Scientist: The target is a bacterial protein with a carboxymuconolactone decarboxylase-like domain, and the binder is a nanobody, numbered sequentially along its chain.

Target: MTNQLTPLPEPWPKDIARLLANYPSSDGYILSLFRTFANSKRFLQKAVPNLLDRDSPLPLRMREIVILRVTANLRCAYEWGVHVAIFANAAKFTPEQIAATTRPAIDETLWAPVEARLIRSIDEICQSAALSPSARAAFEADWRVDQQLEILALCGAYHTVSFVANMAGLPPEDFVAPDIRALAPVRT

Starting nanobody: QVQLVESGGGLVQAGDSLRLACAASGIEYIILTMGWFRQAPGKEREYIARISMLRNSTYYADSVKGRYTISRDNAKNTAYLQMNSLKPEDTANYYCAAEISDGFGPDGEVKRYWGQGTQVTVSS

Co-folded model of the target and the binder:
């Protein structure tokens, strides 16, 4: 008997099934990440807020820059791949920009100046839990306070998401195409 | 604004094939399913095919099973309906529909969106 963290298999307990019904599904299929959360009712209810809703103070493109950079920095191929597959077109990323999120060095020729500054800020926040004085000045000039909080919350939430996906060893979702999987930030 | 745009309709003869496409744009949320309805003059709208955008799962109405094939391209937010061995009774206005969640976690609301429709006419 082992206590491996894996997606919770059906049939689900009644209270878990009720909570999972609030998650996106297609023909009864719920993503393996959410089924993994379902191993704990408390985790499923509380641990990762839904920050991908219509009321976000961030434009979709900026939200997705944060998520792709955080998940790439954490080598979370699962969640990085899900977000590329679902949101990259809507966020208007080029293939070069998608690939660039996985590279340690920022290629500033690929990004608008505000976007390059955001990526640098994400890297500092993830590494140091704070910003250098110059990065902080730029961050405060670029973002309203509600947006600053949202960026920080996304960094935190997608650390938790990445920890779960990596610890569970989640394989890519079926809808993540092979060319996306080939670009994904994997551990070597 | 979410928009669904159908293409590929037209006039064909019995036995011919057509391929319909439905491209979704203005999407800031997750598309859960895409599918096709059809409505012939004087008839109720019929759900004829659907595909999960999250997994390889399909549905076909008995009236089209074996002749129609639905497929998807998630990178383009597009579903395709390959219609083979067309019959005059397949003549209808074909509507794309998509079910889209406004969140990628708990408390997302799912809404159905419709295209304008594309006419398919099969002559004998």

What is the site like?

Colleague: It includes a target loop from Tyr23 to Leu31, with polar Ser26 and acidic Asp27, another loop around Asn50 and Arg54, and hydrophobic Ile86 and Phe87 on a helix. All structures and binding effects here come from evaluating modelled interfaces, not from measurements.

Scientist: Each step alters the template, the best design so far. What does changing isoleucine 30 to valine in CDR1 do?

Colleague: It is predicted to leave binding about unchanged. Isoleucine rests against target Ile86, and the smaller valine meets both Ile86 and Phe87. Either seems to suit this hydrophobic patch, and the template stays.

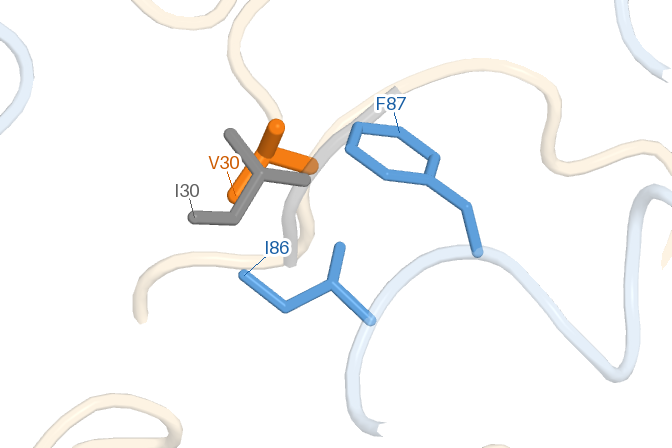
Isoleucine 30 to valine beside Ile86 and Phe87, with the old side chain gray, the new orange and target residues blue. Each close-up shows one of several predicted models, with close polar atoms joined by dashes; the text counts only contacts that most of the models share.

Scientist: And glutamate 28 to threonine, glycine 105 to phenylalanine and proline 106 to glycine together?

Colleague: Predicted binding holds level, so none is kept. The new CDR3 ring reaches target Tyr23, Phe34 and Val48, but position 106 loses its backbone hydrogen bond to target Asn50, and position 28 leaves target Leu60. Gains and losses may cancel.

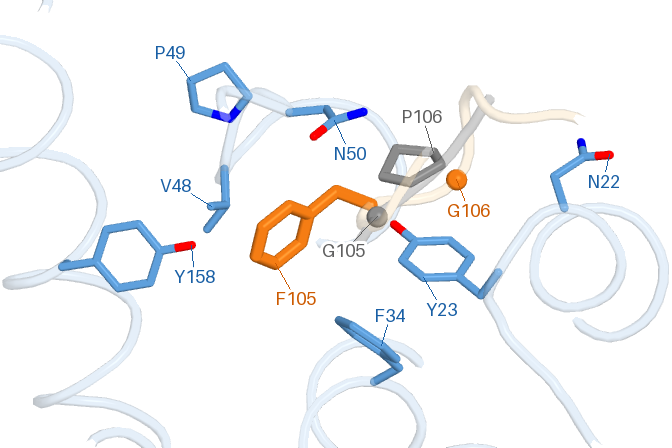
Glycine 105 to phenylalanine and proline 106 to glycine, with target Tyr23, Phe34, Val48 and Asn50.

Scientist: In CDR2, what about methionine 53 to glutamine?

Colleague: No real change in binding is predicted. Both side chains only graze the target near Ser26, so polarity probably matters little here. Methionine stays.

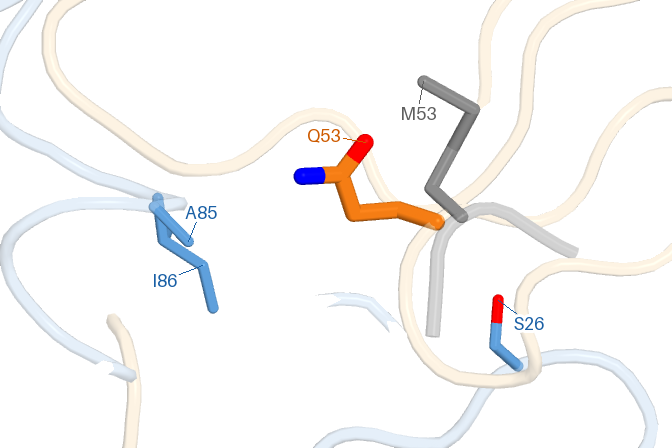
Methionine 53 to glutamine, with target Ser26, Ala85 and Ile86.

Scientist: How does arginine 55 to serine fare?

Colleague: It is predicted to boost binding and enters the template. Serine gives up arginine's hydrogen bond to target Tyr29 but still touches that residue. Meanwhile, binder Thr33 settles against target Ser26, and binder Arg50 and Ser57 against target Asp27. Removing a long side chain may let the loops sit closer.

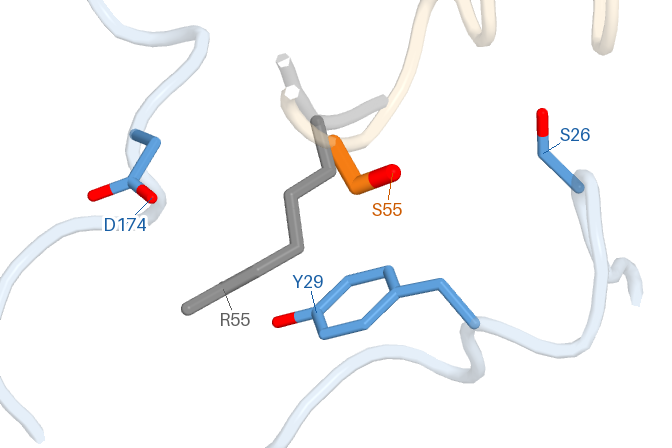
Arginine 55 to serine, with target Ser26, Tyr29 and Asp174.

Scientist: And glutamate 28 to methionine?

Colleague: Binding is expected to stay much the same, so glutamate remains. Both residues merely brush target Leu60 and Phe87, apparently too lightly for a hydrophobic replacement to pay off.

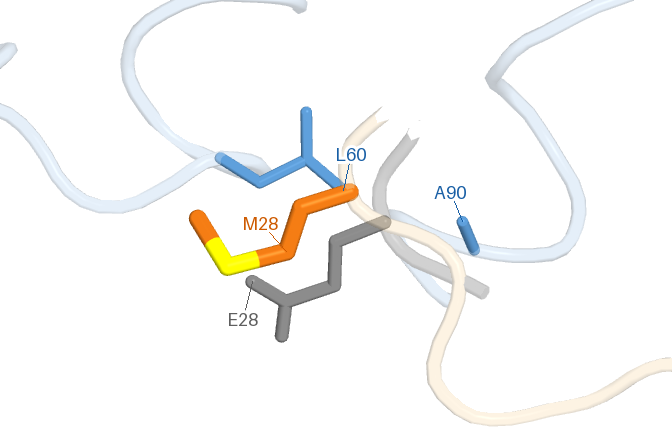
Glutamate 28 to methionine, with target Leu60 and Ala90.

Scientist: What happens with serine 52 to isoleucine?

Colleague: That is predicted to diminish binding greatly and is dropped. Serine hydrogen-bonds to target Ser26, whereas isoleucine can only lean on Ser26 and Asp27. The nanobody shifts, and its Leu32 loses a backbone hydrogen bond to target Ser26. This polar spot seems to need a small partner.

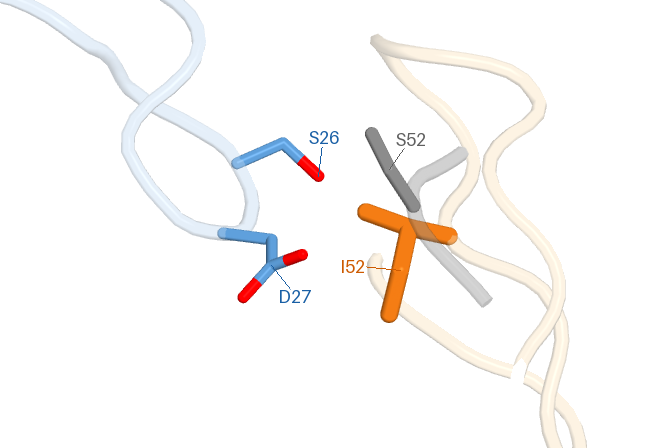
Serine 52 to isoleucine, with target Ser26 and Asp27.

Scientist: What about leucine 54 to phenylalanine?

Colleague: The prediction is for essentially unaltered binding, so leucine stays. Leucine touches target Ser26 and Phe175. The ring adds target Tyr29, Leu31 and Ile86, and the backbone hydrogen-bonds to Ser26. The contacts don't explain why this brings no gain.

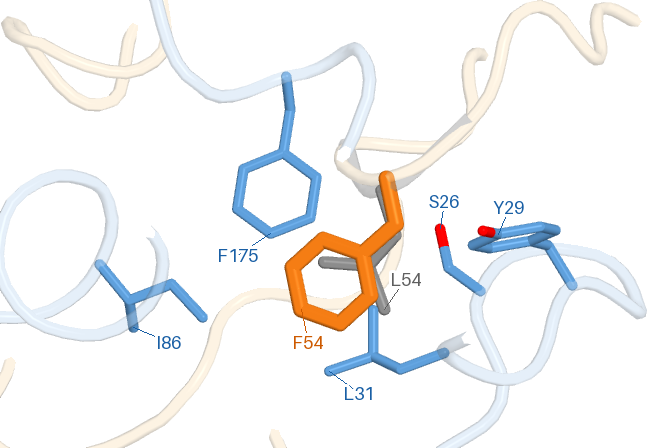
Leucine 54 to phenylalanine, with target Ser26, Tyr29, Leu31, Ile86 and Phe175.

Scientist: And leucine 54 to tryptophan?

Colleague: This replacement is predicted to boost binding and joins the template. Tryptophan makes the contacts phenylalanine does and also reaches target Pro24 and Ser25. Its broader double ring plausibly fills the space between loop and helix more completely than either smaller residue.

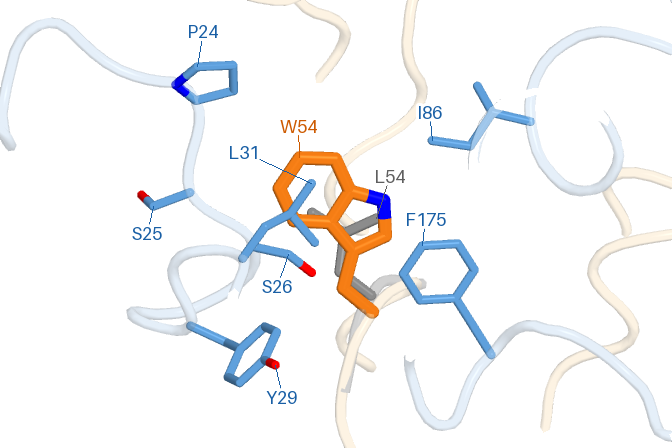
Leucine 54 to tryptophan, with target Pro24, Ser25, Ser26, Tyr29, Leu31, Ile86 and Phe175.

Scientist: Suppose a step combines arginine 50 to lysine, tryptophan 54 to alanine and phenylalanine 104 to serine?

Colleague: It is predicted to diminish binding severely, and the template stands. No reliable bound arrangement emerges. In the template, binder Arg50 forms a salt bridge with target Asp27, and binder Phe104 nestles among target Leu31, Phe34, Leu52 and Ile86. Removing both big aromatics probably costs much hydrophobic contact, but blame cannot be apportioned.

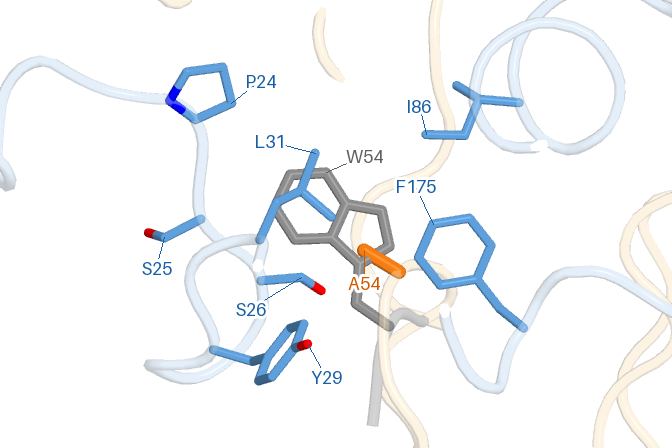
Tryptophan 54 to alanine, with target Pro24, Ser26, Tyr29, Leu31, Ile86 and Phe175.

Scientist: What does arginine 50 to isoleucine do alone?

Colleague: It too is predicted to diminish binding sharply, so arginine stays. The salt bridge with target Asp27 disappears, and isoleucine finds no lasting partner. Binder Tyr59 hydrogen-bonds to Asp27 instead, apparently a poor substitute for an opposite charge.

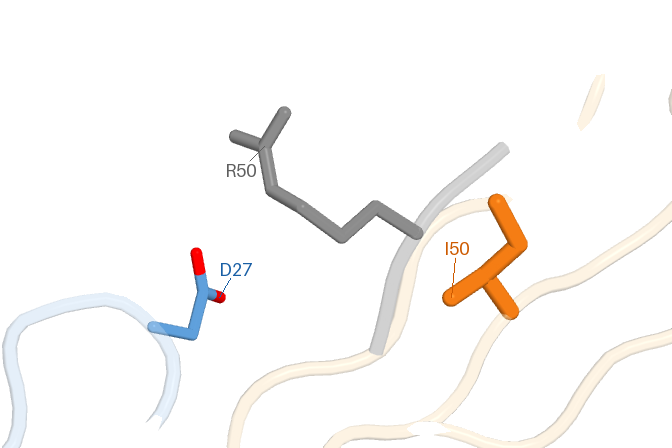
Arginine 50 to isoleucine, with target Asp27.

Scientist: And serine 52 to tyrosine?

Colleague: Tyrosine is predicted to diminish binding heavily and is discarded. Serine hydrogen-bonds to both the side chain and backbone of target Ser26, while tyrosine just lies against target Asp27. Binder Leu32 again loses its backbone bond. A hydroxyl on so long a side chain seems unable to stand in for serine's.

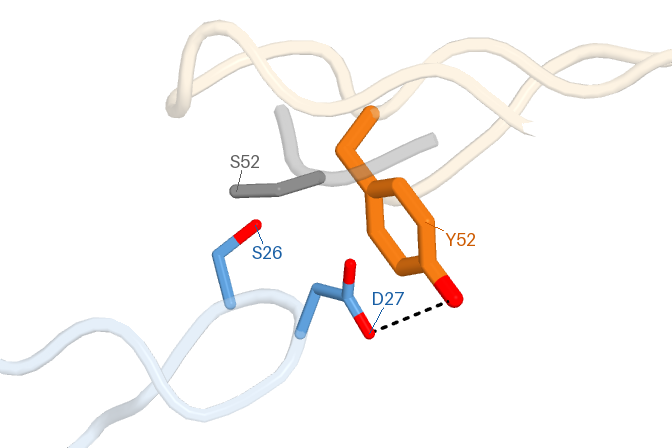
Serine 52 to tyrosine, with target Ser26 and Asp27.

Scientist: How about isoleucine 30 to arginine?

Colleague: That is predicted to diminish binding, so it isn't adopted. Arginine keeps contact with target Ile86 and hydrogen-bonds to the backbone of target Ser25, but loses target Phe87. A charge probably suits this patch less than isoleucine or valine does.

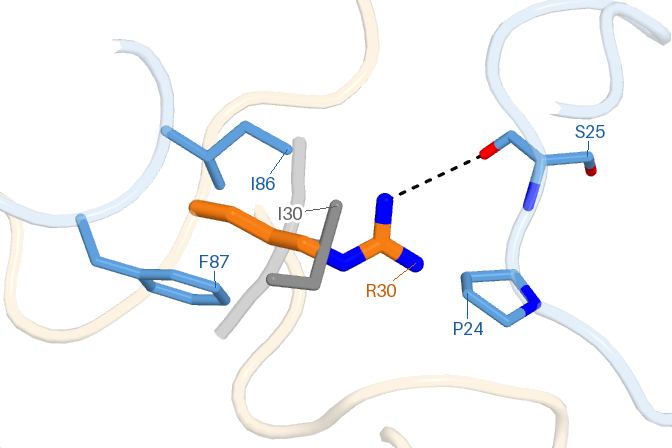
Isoleucine 30 to arginine, with target Pro24, Ser25, Ile86 and Phe87.

Scientist: In CDR3, what about proline 106 to tryptophan?

Colleague: The replacement is predicted to diminish binding, and proline remains. Proline sits against target Tyr23 and Asn50, its backbone hydrogen-bonded to the latter. Tryptophan instead meets target Pro24, Leu52 and Phe87 as the nanobody moves, and binder Phe104 loses target Leu31 and Phe34. The bulk seems to displace a useful neighbour.

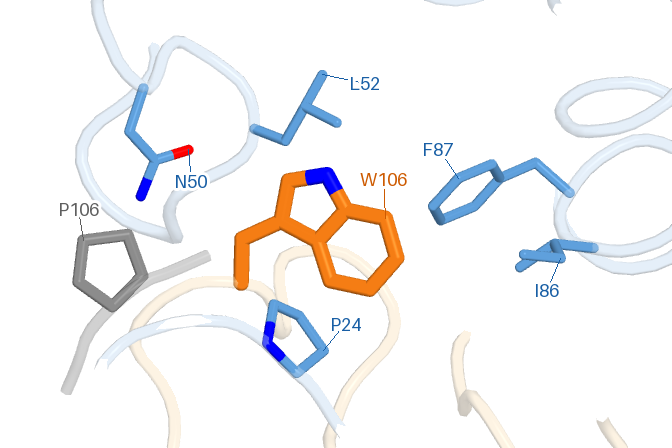
Proline 106 to tryptophan, with the old binder laid onto the new pose, near target Pro24, Asn50, Leu52 and Phe87.

Scientist: And tyrosine 29 to glycine, isoleucine 30 to valine and phenylalanine 104 to leucine together?

Colleague: The combination is predicted to boost binding and becomes the template. Glycine gives up a faint contact with target Arg54, valine keeps target Ile86 and Phe87, and leucine covers less than phenylalanine while retaining target Leu31, Phe34 and Phe87. Binder Asp102 gains a backbone hydrogen bond to target Asn50, though it also nears the like-charged target Asp53. Smaller residues may let CDR3 settle in, but no single replacement can be credited, and valine alone was neutral earlier.

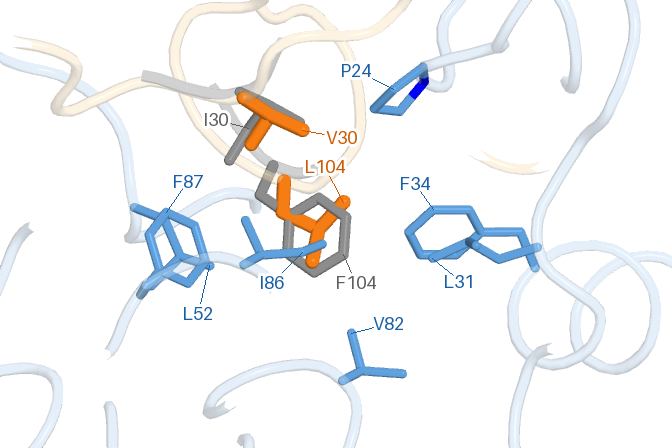
Phenylalanine 104 to leucine and isoleucine 30 to valine, with target Leu31, Phe34, Ile86 and Phe87.

Scientist: What about leucine 32 to phenylalanine, serine 55 to glycine and glycine 103 to proline?

Colleague: Together they are predicted to diminish binding drastically, and none is retained. The complex has no dependable modelled structure. Binder Leu32 normally lies along target Pro24 to Ser26, where a ring might crowd it, and the other replacements alter backbone flexibility. Any could be responsible.

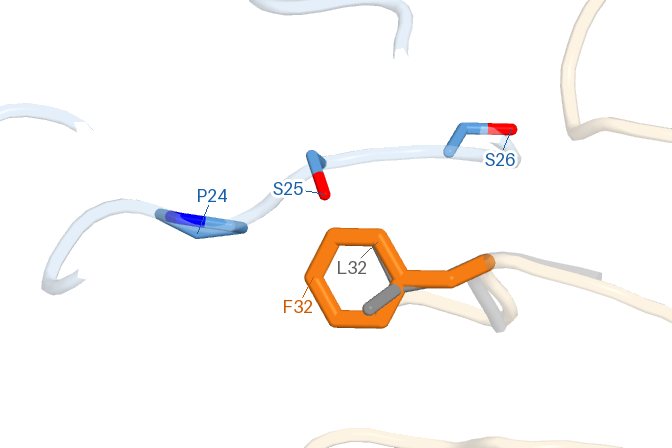
Leucine 32 to phenylalanine, with the variant laid onto the earlier design's pose, beside target Pro24, Ser25 and Ser26.

Scientist: And tryptophan 54 to phenylalanine, glycine 105 to phenylalanine and glutamate 109 to isoleucine?

Colleague: This step is predicted to diminish binding substantially, so the template holds. Position 54 loses target Pro24 and Ser25, position 109 loses its salt bridge with target Arg54, and binder Asp102 lets go of target Asn50. The ring at 105 reaches target Phe34, Val48 and Leu52, but apparently cannot offset the combined losses.

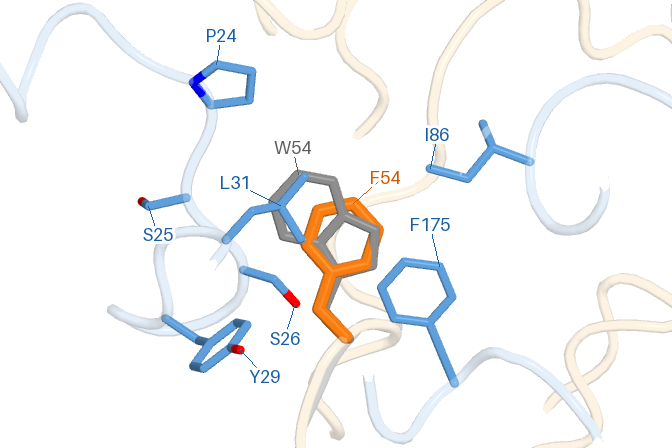
Tryptophan 54 to phenylalanine, with target Pro24, Ser25, Ser26, Tyr29, Leu31, Ile86 and Phe175.

Scientist: How do serine 52 to isoleucine, aspartate 102 to tyrosine and glycine 108 to lysine fare together?

Colleague: They are predicted to diminish binding greatly and are set aside. Lysine gains hydrogen bonds to the backbone of target Ala21 and Tyr23, but tyrosine forfeits aspartate's salt bridge with target Arg54, and isoleucine loses serine's bonds to target Ser26. That isoleucine was very costly alone, so the others' effects remain uncertain.

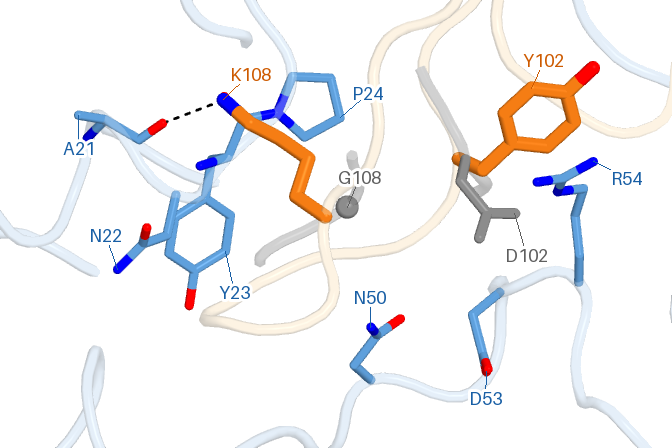
Aspartate 102 to tyrosine and glycine 108 to lysine, with target Ala21, Tyr23, Asn50, Asp53 and Arg54.

Scientist: And threonine 58 to aspartate?

Colleague: Predicted binding scarcely moves, and threonine stays. Either residue only skims target Asp27, probably too loosely for the added negative charge to matter.

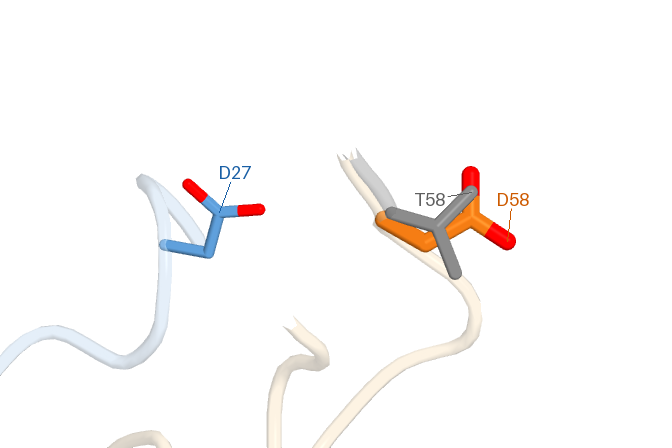
Threonine 58 to aspartate, with target Asp27.

Scientist: Which design comes out best overall?

Colleague: The one carrying Gly29, Val30, Trp54, Ser55 and Leu104. Its modelled interface is confident, and these replacements together are predicted to boost binding greatly over the start.

Final nanobody: QVQLVESGGGLVQAGDSLRLACAASGIEGVILTMGWFRQAPGKEREYIARISMWSNSTYYADSVKGRYTISRDNAKNTAYLQMNSLKPEDTANYYCAAEISDGLGPDGEVKRYWGQGTQVTVSS

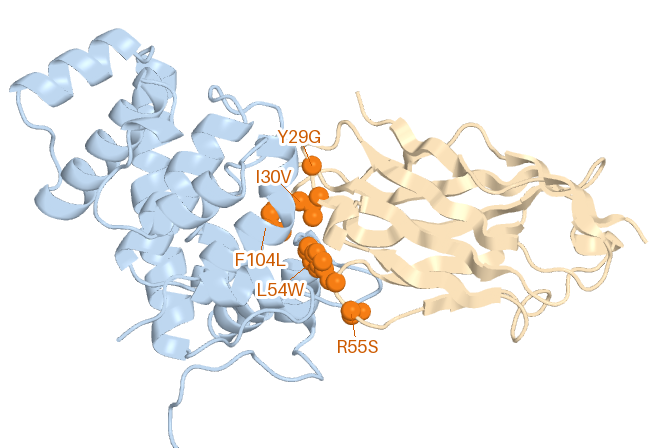
The whole final complex, with the target pale blue, the binder pale orange and side chains that differ from the start as orange spheres.

Scientist: So what does this target want from a binder?

Colleague: The predictions favor a close fit of CDR2 to the target's Ser26 loop: arginine at 50 for target Asp27, a small hydrogen-bonding serine at 52, tryptophan at 54 spanning loop and helix, and serine over arginine at 55. They favor isoleucine or valine at 30 against target Ile86 and Phe87. With less certainty, they support leucine at 32, a hydrophobic residue at 104, and acidic residues at 102 and 109 facing target Arg54. They argue against bulk at 52, tryptophan at 106, arginine at 30 and losing the salt bridge at 50.